The target is a NUDIX hydrolase from Haloarculaceae: MYRSNAAARLRRHVGALLSDLAAEHGELEVVRRRWDADPASYDALAEAFEAFDVVGGATARVRDPEGRLLLVRRADGPWADPGDARRPGEDYRECARRAVREATGIAARLDDLTAVHVHVAEDPFDRPPLPDPALVFEATPQRGGAPTPVPGDGVTAADWFRPDDLPADLLYEDLRPAVPDVR

The starting binder is a nanobody: DVQLVESGGGLVQPGGSLRLSCAASGRTDSIQLMGWFRQAPGKEREFIGAIAVSDGKTYYALSEKGRFTISRDNSKNTLYLQMNSLRPEDTAVYYCAALTILSYLPELRIYWGQGTLVTVSS

The two are predicted to dock like this:
């Protein structure tokens, strides 16, 4: 009973968040990504919001002065931007900074919010879809250059990659740039 | 899978103290956040506070007035709730929960313990 009301509250909360972000950021890209969730994963989204005040998270696209991108990998999974779910009481900028530091040991300065990736959880019992927003920030290292990352917080590898030489196994292909101008 | 077992509940007089434990077993390396909740009869489950596994940072409900302290022993995978200055209004079933978060959906899961009853009565 309480869980069905939690899903509706979560949808309203995310709707308000997206509306507020759109009003604040004139060139914000919103990308919806379908997720076929099992019933436990679907339930966990609403329950994490209700129980822990966890809703969505943030990632940072950290670029060095030469345009290399900081990526992380967990176990034998795909390479991705550093990111994490938002903790209770944390705003999304704090979340992104923490995610970079915990995963790589690097302190990042956040720049623009340029995208929100809304993962839309659909379950096999045709319950209304649940949104899980991931705010995507552009960022640079606070220290100049490309500091050496030190994997942490369950990350097994972290490194800087040139845009024209990204790993083949990326979590999302939108990290790949257009045809590079230089070799 | 994660299993959670609470212990330490019981009868305590007003003004007393009690320490609850929550032992985690199974895939405990996937736990990111652990928390304490309570549910009094006829009321909704209430968040008390949580602790992040990676750095030990604690978070308490806004209504919490500092009588309760959350801590965790990493070596034993055990979460604690120290409750002081107990009042009859603290009578409830106390639950432990663990959130396993992987930054890349779909592997979000929440696990609950069975609960332990705390009764505050003279």
């Amino acid at each position: 009973m309480y869980r069905s009301n939690a899903a509706a509250r979560l949808r309203r909360h995310v709707g308000a968040l997206l509306s507020d972000l759109a009003a604040e950021h004139g060139e914000l890209e919103v990308v919806r990504r379908r997720w076929d969730a099992d019933p436990a994963s679907y339930d966990a989204l609403a329950e994490a919001f209700e129980a822990f005040d966890v809703v969505g998270g943030a990632t940072a696209r950290v670029r060095d002065p030469e345009g290399r991108l900081l990526l992380v990998r967990r176990a034998d999974g795909p390479w991705a931007d550093p990111g994490d779910a938002r903790r209770p009481g944390e705003d999304y900028r704090e979340c992104a900074r923490r995610a970079v530091r915990e995963a790589t040991g690097i302190a990042a300065r956040l720049d623009d919010l340029t995208a929100v990736h809304v993962h839309v959880a659909e379950d096999p019992f045709d319950r209304p879809p649940l949104p899980d927003p991931a705010l995507v920030f552009e960022a640079t290292p606070q220290r100049g250059g490309a500091p050496t990352p030190v994997p942490g917080d369950g990350v097994t590898a972290a490194d800087w990659f040139r845009p024209d030489d990204l790993p083949a196994d990326l979590l999302y292909e939108d990290l790949r740039p257009a045809v590079p101008d230089v070799r | 899978d994660v299993q959670l077992v609470e212990s330490g509940g019981g009868l305590v007089q007003p003004g007393g103290s009690l320490r609850l434990s929550c032992a985690a077993s199974g895939r405990t390396d996937s736990i990111q956040l652990m928390g304490w909740f309570r549910q009094a009869p006829g009321k909704e489950r209430e968040f008390i506070g949580a602790i992040a596994v990676s750095d030990g940072k604690t978070y308490y409900a806004l209504s919490e007035k500092g009588r309760f302290t959350i801590s965790r022993d990493n070596s034993k995978n055990t979460l604690y709730l120290q409750m002081n200055s107990l009042r009859p209004e603290d009578t409830a079933v106390y639950y432990c929960a663990a959130l396993t978060i992987l930054s890349y959906l779909p592997e979000l899961r929440i696990y609950w313990g069975q609960g332990t009853l705390v009764t505050v009565s003279s």

Residues are numbered sequentially along each chain, not by an antibody scheme. At the outset, the nanobody's framework and CDR loops gather around a target helix bearing Glu47, Ala48, Ala51 and Phe52. CDR2 meets a charged patch at target Arg87 and Glu102, while CDR3 stretches across target Trp35, Ala85 and His119.

All structures and outcomes here are computed predictions, and none has been checked by experiment. Each round makes one or two swaps in the parent, the best binder so far, and is judged against it.

Round 1: what happens with Tyr104Trp + Ile110Thr, both in CDR3?

Result: The variant ranks far lower. In the parent, Tyr104 rests against target Arg74 and Ala80, and Ile110 against target Glu47. The variant cannot be placed reliably on the target, so there are no new contacts to interpret, and either swap could be responsible.

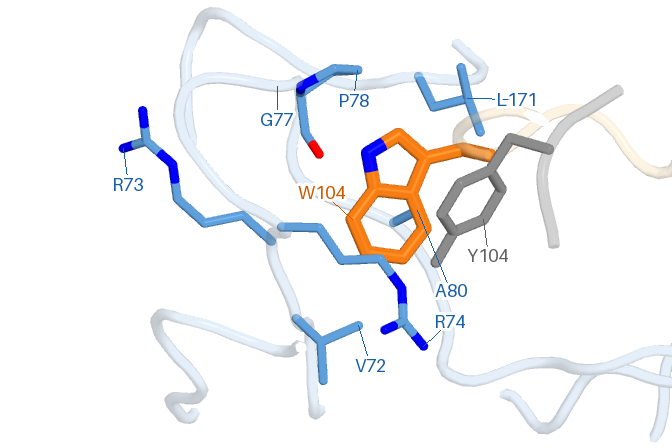
Tyr104Trp near target Arg74, Ala80 and Leu171, with the old side chain in gray, the new one in orange and target residues in blue. Only one of the repeated predictions is pictured each time, with dashes for its possible hydrogen bonds; a bond that most other predictions lack is treated as absent in the text.

Round 2: how does Pro106Phe fare in CDR3?

Result: It ranks higher and becomes the parent. The proline touches target Trp35, whereas phenylalanine reaches both Trp35 and His119. An aromatic ring spanning those target rings plausibly helps, even though binder Leu108 stops packing against target Ala44, and binder Trp112 against target Glu47.

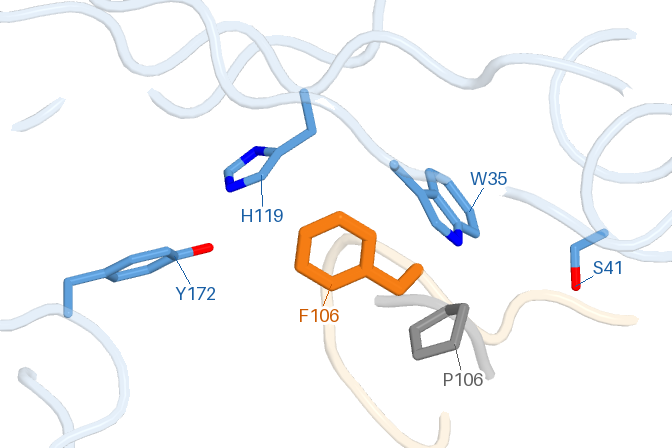
Pro106Phe with target Trp35, Ser41, His119 and Tyr172.

Round 3: what does a negative charge do in CDR3, through Tyr104Glu?

Result: This design ranks lower. In the current parent, Tyr104 only grazes target Thr59 and Gly83. Glutamate instead brushes target Arg74 without forming a salt bridge, and binder Phe106 loses target His119. The charge seems to find no partner that would repay that loss.

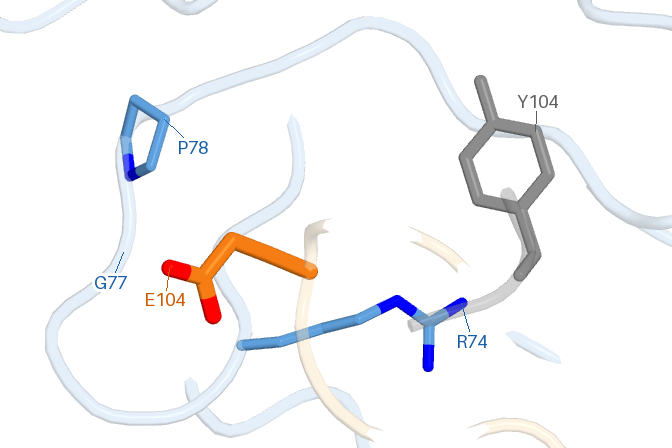
Tyr104Glu near target Arg74, Gly77 and Pro78, with the old binder overlaid on the new pose.

Round 4: how does CDR2 respond to Ser54His + Tyr59Asn?

Result: The pair ranks far lower. Binder Ser54 hydrogen-bonds to target Arg87 and Glu102, but histidine merely leans on Glu102. Binder Tyr59 hydrogen-bonds to target Arg87 and lies against it and Pro88, while the shorter asparagine keeps only Pro88. Losing these polar links is the likely cost, though the swaps cannot be judged separately.

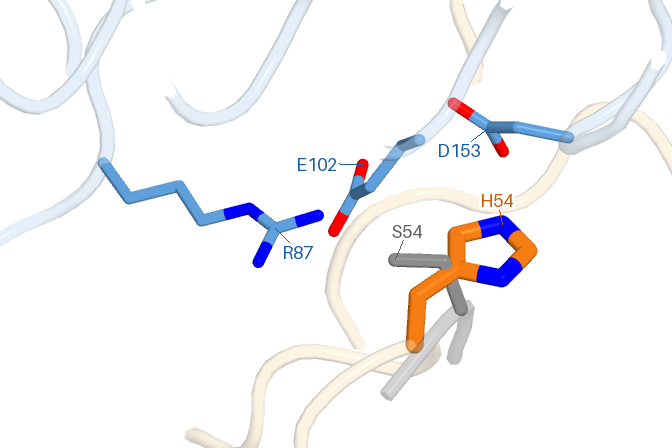
Ser54His with target Arg87, Glu102 and Asp153.

Round 5: what comes of adding a side chain in CDR1 with Gly35Val?

Result: It ranks far below the parent. Binder Gly35 sits just within reach of target Phe52, and the valine variant has no dependable predicted arrangement. A branched side chain may crowd the space that the target ring occupies, but that remains a guess.

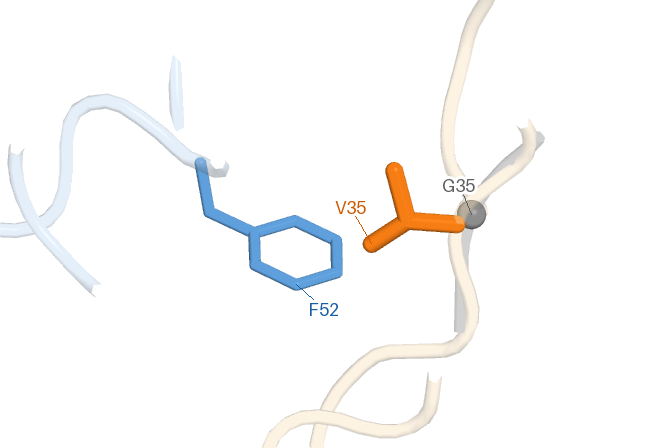
Gly35Val beside target Phe52, with the variant overlaid on the earlier pose.

Round 6: and Met34Trp, one position earlier in CDR1?

Result: The swap ranks lower. Methionine has only glancing contact with target Phe52, and tryptophan makes no consistent contact with the target. The contacts explain little here, and the bulky ring may instead disturb the nanobody's own packing.

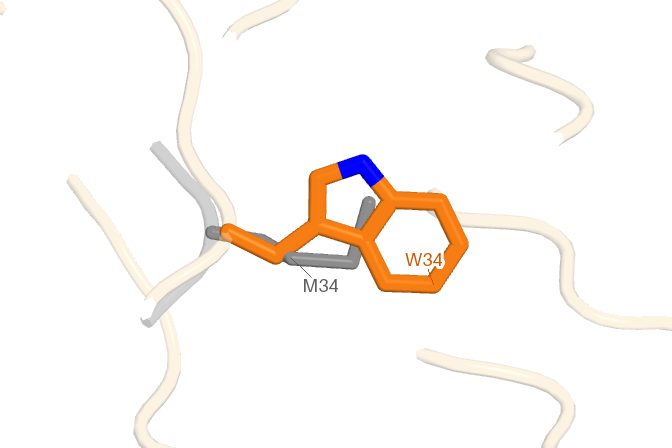
Met34Trp, with no target residue near enough to draw.

Round 7: what do two phenylalanines in CDR3, Leu99Phe + Tyr104Phe, produce?

Result: Together they rank far lower. Binder position 99 still meets target Phe52, and Phe104 settles against target Thr59 and Ala134, where tyrosine made only light contact. Binder Phe47 gains target Phe52, and binder Ile110 gains target Ala44. However, binder Ala50 and Ala97 lose target Phe52, and binder Trp112 loses target Ala51. This reshuffling suggests a poorer fit around the helix, despite the added contacts.

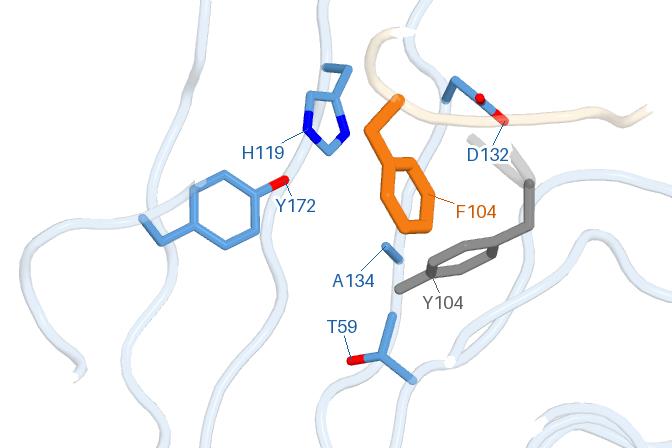
Tyr104Phe near target Thr59, His119 and Ala134, with the old binder overlaid on the new pose.

Round 8: where does Phe106Pro + Ile110Thr leave the design?

Result: It ranks far lower. The parent's Phe106 contacts target Trp35 and His119, and its Ile110 covers target Glu47, Ala48 and Phe52. The variant's placement is too uncertain to read. Because restoring proline makes this simply the starting nanobody with Thr110, suspicion falls on the threonine, also present in round 1. A smaller, polar side chain probably covers the helix poorly.

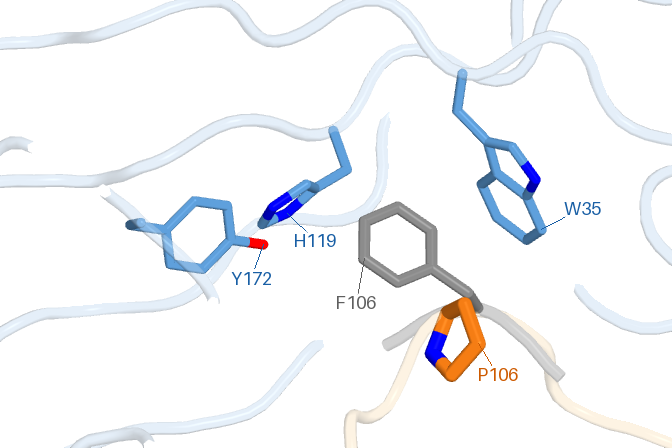
Phe106Pro with target Trp35, His119 and Tyr172, the variant overlaid on the earlier pose.

Round 9: what about Leu105Pro + Ile110Met in CDR3?

Result: The ranking is about level, and the parent stays. Proline keeps leucine's contact with target His119, and methionine covers target Glu47, Ala48 and Phe52 as isoleucine does. Binder Tyr104 gains packing with target Gly57 and Ala85, plus a hydrogen bond to the Gly57 backbone, while binder Trp112 loses its hydrogen bond to target Glu47. The gains and the loss may cancel.

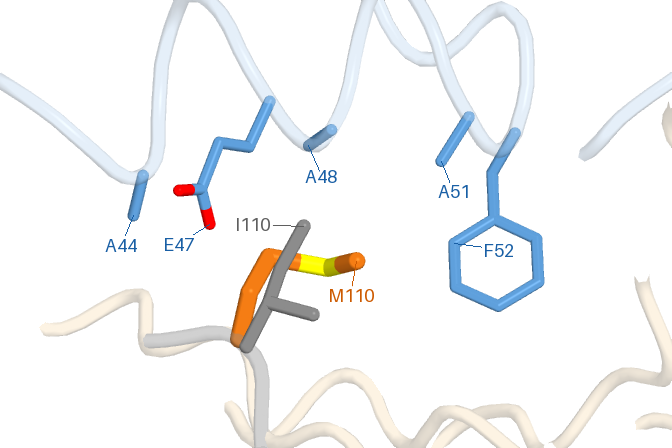
Ile110Met with target Ala44, Glu47, Ala48, Ala51 and Phe52.

Round 10: how does the smaller side chain of Phe106Val compare?

Result: It ranks about the same and is not kept. Valine holds on to target Trp35 but gives up His119, while binder Leu105 picks up target Asp84. Spanning both target rings is apparently optional, or else the neighboring contact compensates.

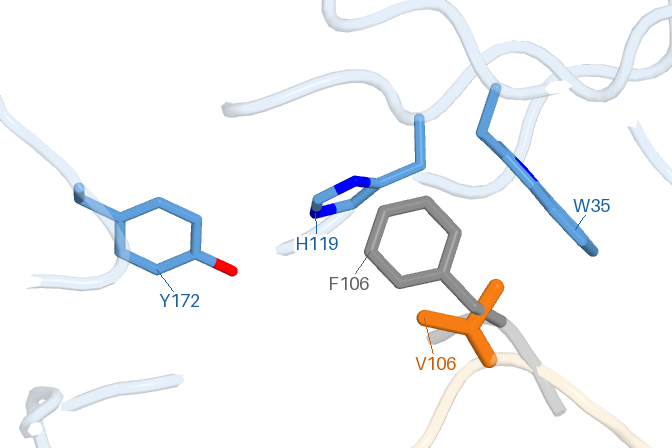
Phe106Val with target Trp35, His119 and Tyr172.

Round 11: what is the effect of Ala52Val in CDR2?

Result: This small change ranks far lower. Both alanine and valine touch target Arg87, but with valine present, binder Tyr59 loses its hydrogen bond and packing to that arginine. Binder Ser54 also loses its hydrogen bond to target Glu102. The extra methyl groups seem to push the polar network out of alignment.

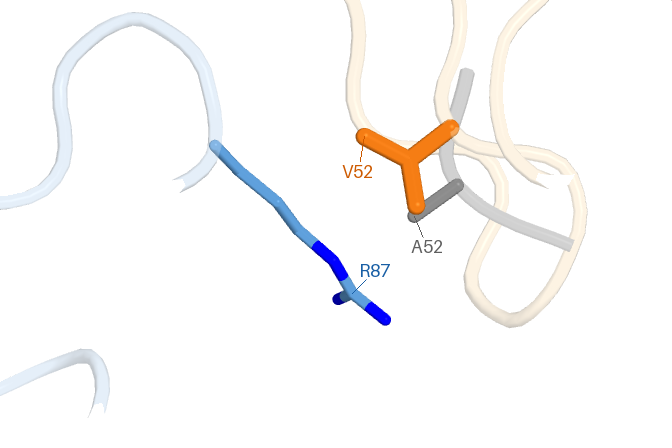
Ala52Val beside target Arg87.

Round 12: back in CDR3, how does Phe106Leu do?

Result: It roughly ties with the parent, so Phe106 remains. Leucine keeps target His119 and lets go of Trp35, the reverse of valine. The position appears to accept several hydrophobic side chains. Contacts alone do not explain why proline, which also touches target Trp35, does less well, and its backbone constraint may matter.

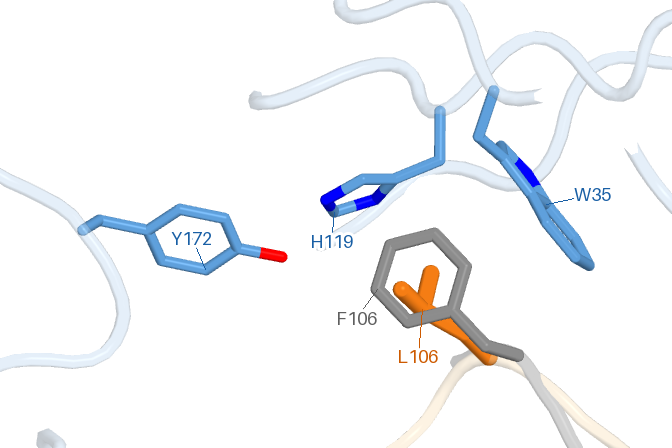
Phe106Leu with target Trp35, His119 and Tyr172.

Round 13: what follows from Ser54Phe + Asp55Glu in CDR2?

Result: The combination ranks lower. Phenylalanine trades serine's hydrogen bonds to target Arg87 and Glu102 for contact with target Asp153. Glutamate behaves like the aspartate it replaces, forming a salt bridge to target Arg87 while sitting near the like-charged Glu102. Binder Tyr59 also loses its hydrogen bond to the arginine, so a thinner polar network is the likely explanation.

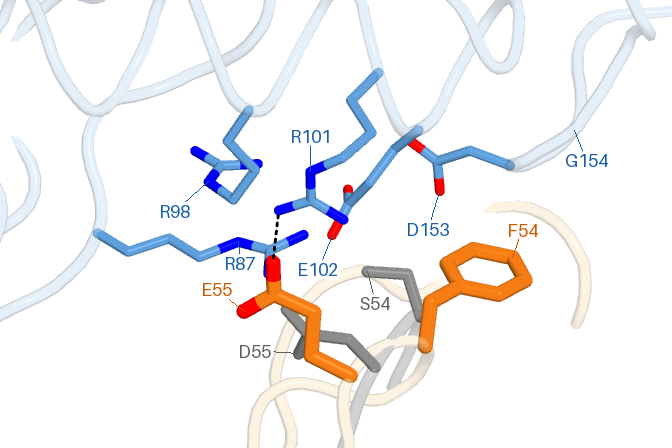
Ser54Phe + Asp55Glu with target Arg87, Glu102 and Asp153.

Round 14: how does Asp55Trp + Leu99Ile, spanning CDR2 and CDR3, turn out?

Result: The design ranks far lower. Tryptophan lies against target Arg98 and Glu102, removing the close approach of like charges but also the salt bridge to target Arg87. Isoleucine retains leucine's contact with target Phe52. The missing salt bridge is the most visible suspect, although the change of shape at binder position 99 could contribute.

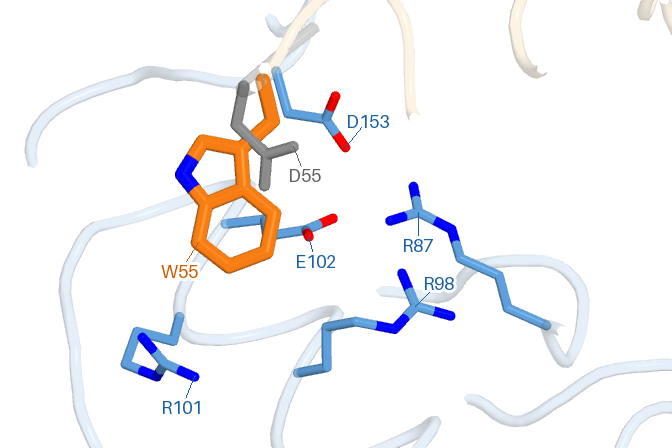
Asp55Trp near target Arg87, Arg98 and Glu102, with the old binder overlaid on the new pose.

Round 15: what happens when Tyr104Trp + Leu105Pro are combined in CDR3?

Result: The pair ranks higher, and both swaps carry forward. Where tyrosine only skims target Thr59 and Gly83, tryptophan lies across target Gly57, Ala58, Thr59, Gly83, Asp84, Ala85 and Ala134. Proline preserves the contact with target His119. These mostly small target residues plausibly offer a good bed for a broad ring, and proline may help shape the loop, though neither swap is tested alone. Trp104 also appears in round 1, a reminder that a poor pair need not rule out each member.

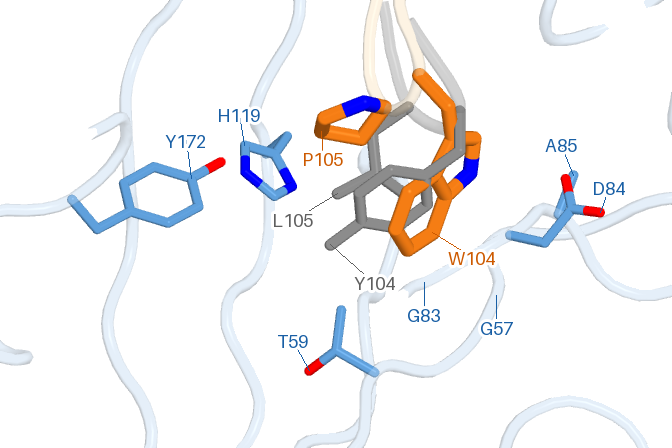
Tyr104Trp + Leu105Pro with target Gly57, Thr59, Gly83, Ala85 and His119.

Round 16: farther along CDR3, what does Leu108Trp + Ile110Phe do?

Result: It ranks higher and takes over as parent. Binder Leu108 makes only faint contacts, whereas tryptophan presses against target Leu45, Ala48, Val54 and Ala85, and its backbone hydrogen-bonds to target Ser41. Binder Phe110 keeps target Glu47, Ala48 and Phe52 and adds Ala44 and Ala51. Nearby, binder Phe47 gains target Phe52 as binder Ala97 loses it, and binder Leu99 gains target Ala48. The larger rings probably cover this alanine-rich surface more fully, with the credit belonging to the pair.

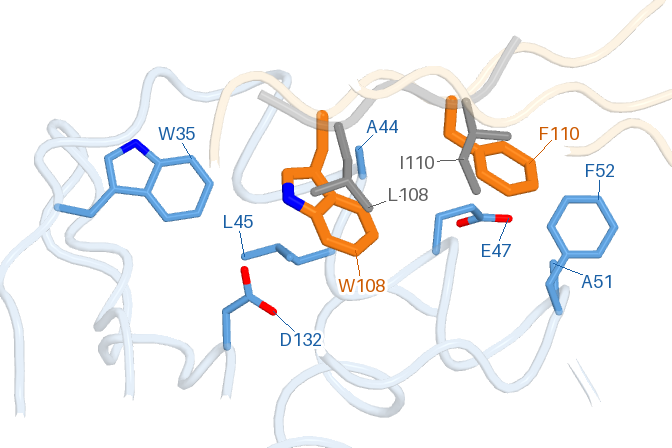
Leu108Trp + Ile110Phe with target Ala44, Leu45, Glu47, Ala51 and Phe52.

Round 17: how does Leu33Phe fare in CDR1?

Result: It ranks lower, so leucine stays. Phenylalanine keeps leucine's contacts with target Phe52 and Pro88 and adds target Arg87. No lost contact accounts for the drop, though the ring may crowd the arginine that CDR2 engages.

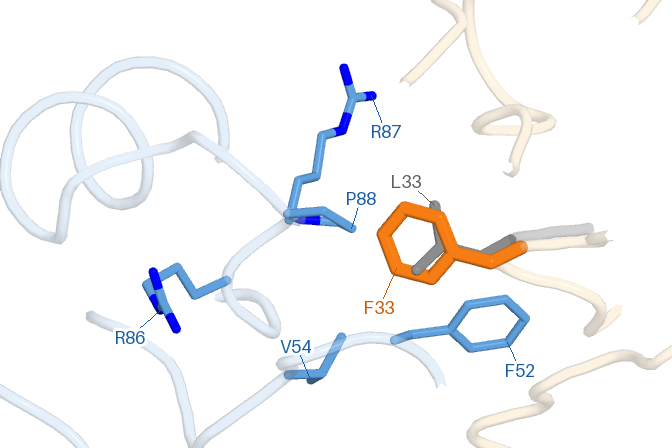
Leu33Phe with target Phe52, Arg87 and Pro88.

The best design overall comes from round 16 and carries Tyr104Trp + Leu105Pro + Pro106Phe + Leu108Trp + Ile110Phe. It ranks far higher than the starting nanobody, and its interface is predicted with confidence.

Its sequence is: DVQLVESGGGLVQPGGSLRLSCAASGRTDSIQLMGWFRQAPGKEREFIGAIAVSDGKTYYALSEKGRFTISRDNSKNTLYLQMNSLRPEDTAVYYCAALTILSWPFEWRFYWGQGTLVTVSS

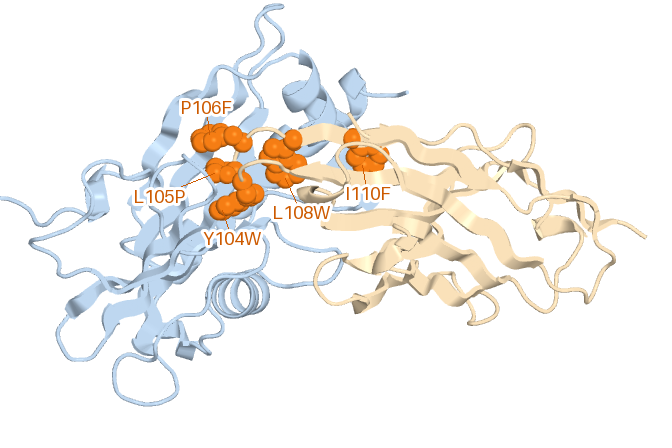
The whole final complex, with the target in pale blue, the binder in pale orange and side chains that differ from the start as orange spheres.

For this target, the predictions favor a CDR3 rich in hydrophobic rings. Binder Trp104, paired with Pro105, covers the small residues around target Gly57 and Gly83, while binder Trp108 and Phe110 cover the helix around target Ala48. Binder position 106 takes phenylalanine, valine or leucine about equally well. Binder Arg45 and Arg109, never varied, supply salt bridges to target Glu47 and Asp38, respectively.

Elsewhere, the predictions favor keeping the original fit. Target Phe52 is surrounded by binder Leu33, Phe37, Phe47, Ala50 and Leu99, with Gly35 apparently leaving it room. Target Arg87 and Glu102 are best served by a CDR2 with small Ala52, hydrogen-bonding Ser54 and Tyr59, and acidic Asp55 for the arginine. The changes to avoid in the binder are extra bulk at positions 33 to 35 or within that CDR2 network, glutamate at 104 and, most likely, threonine at 110.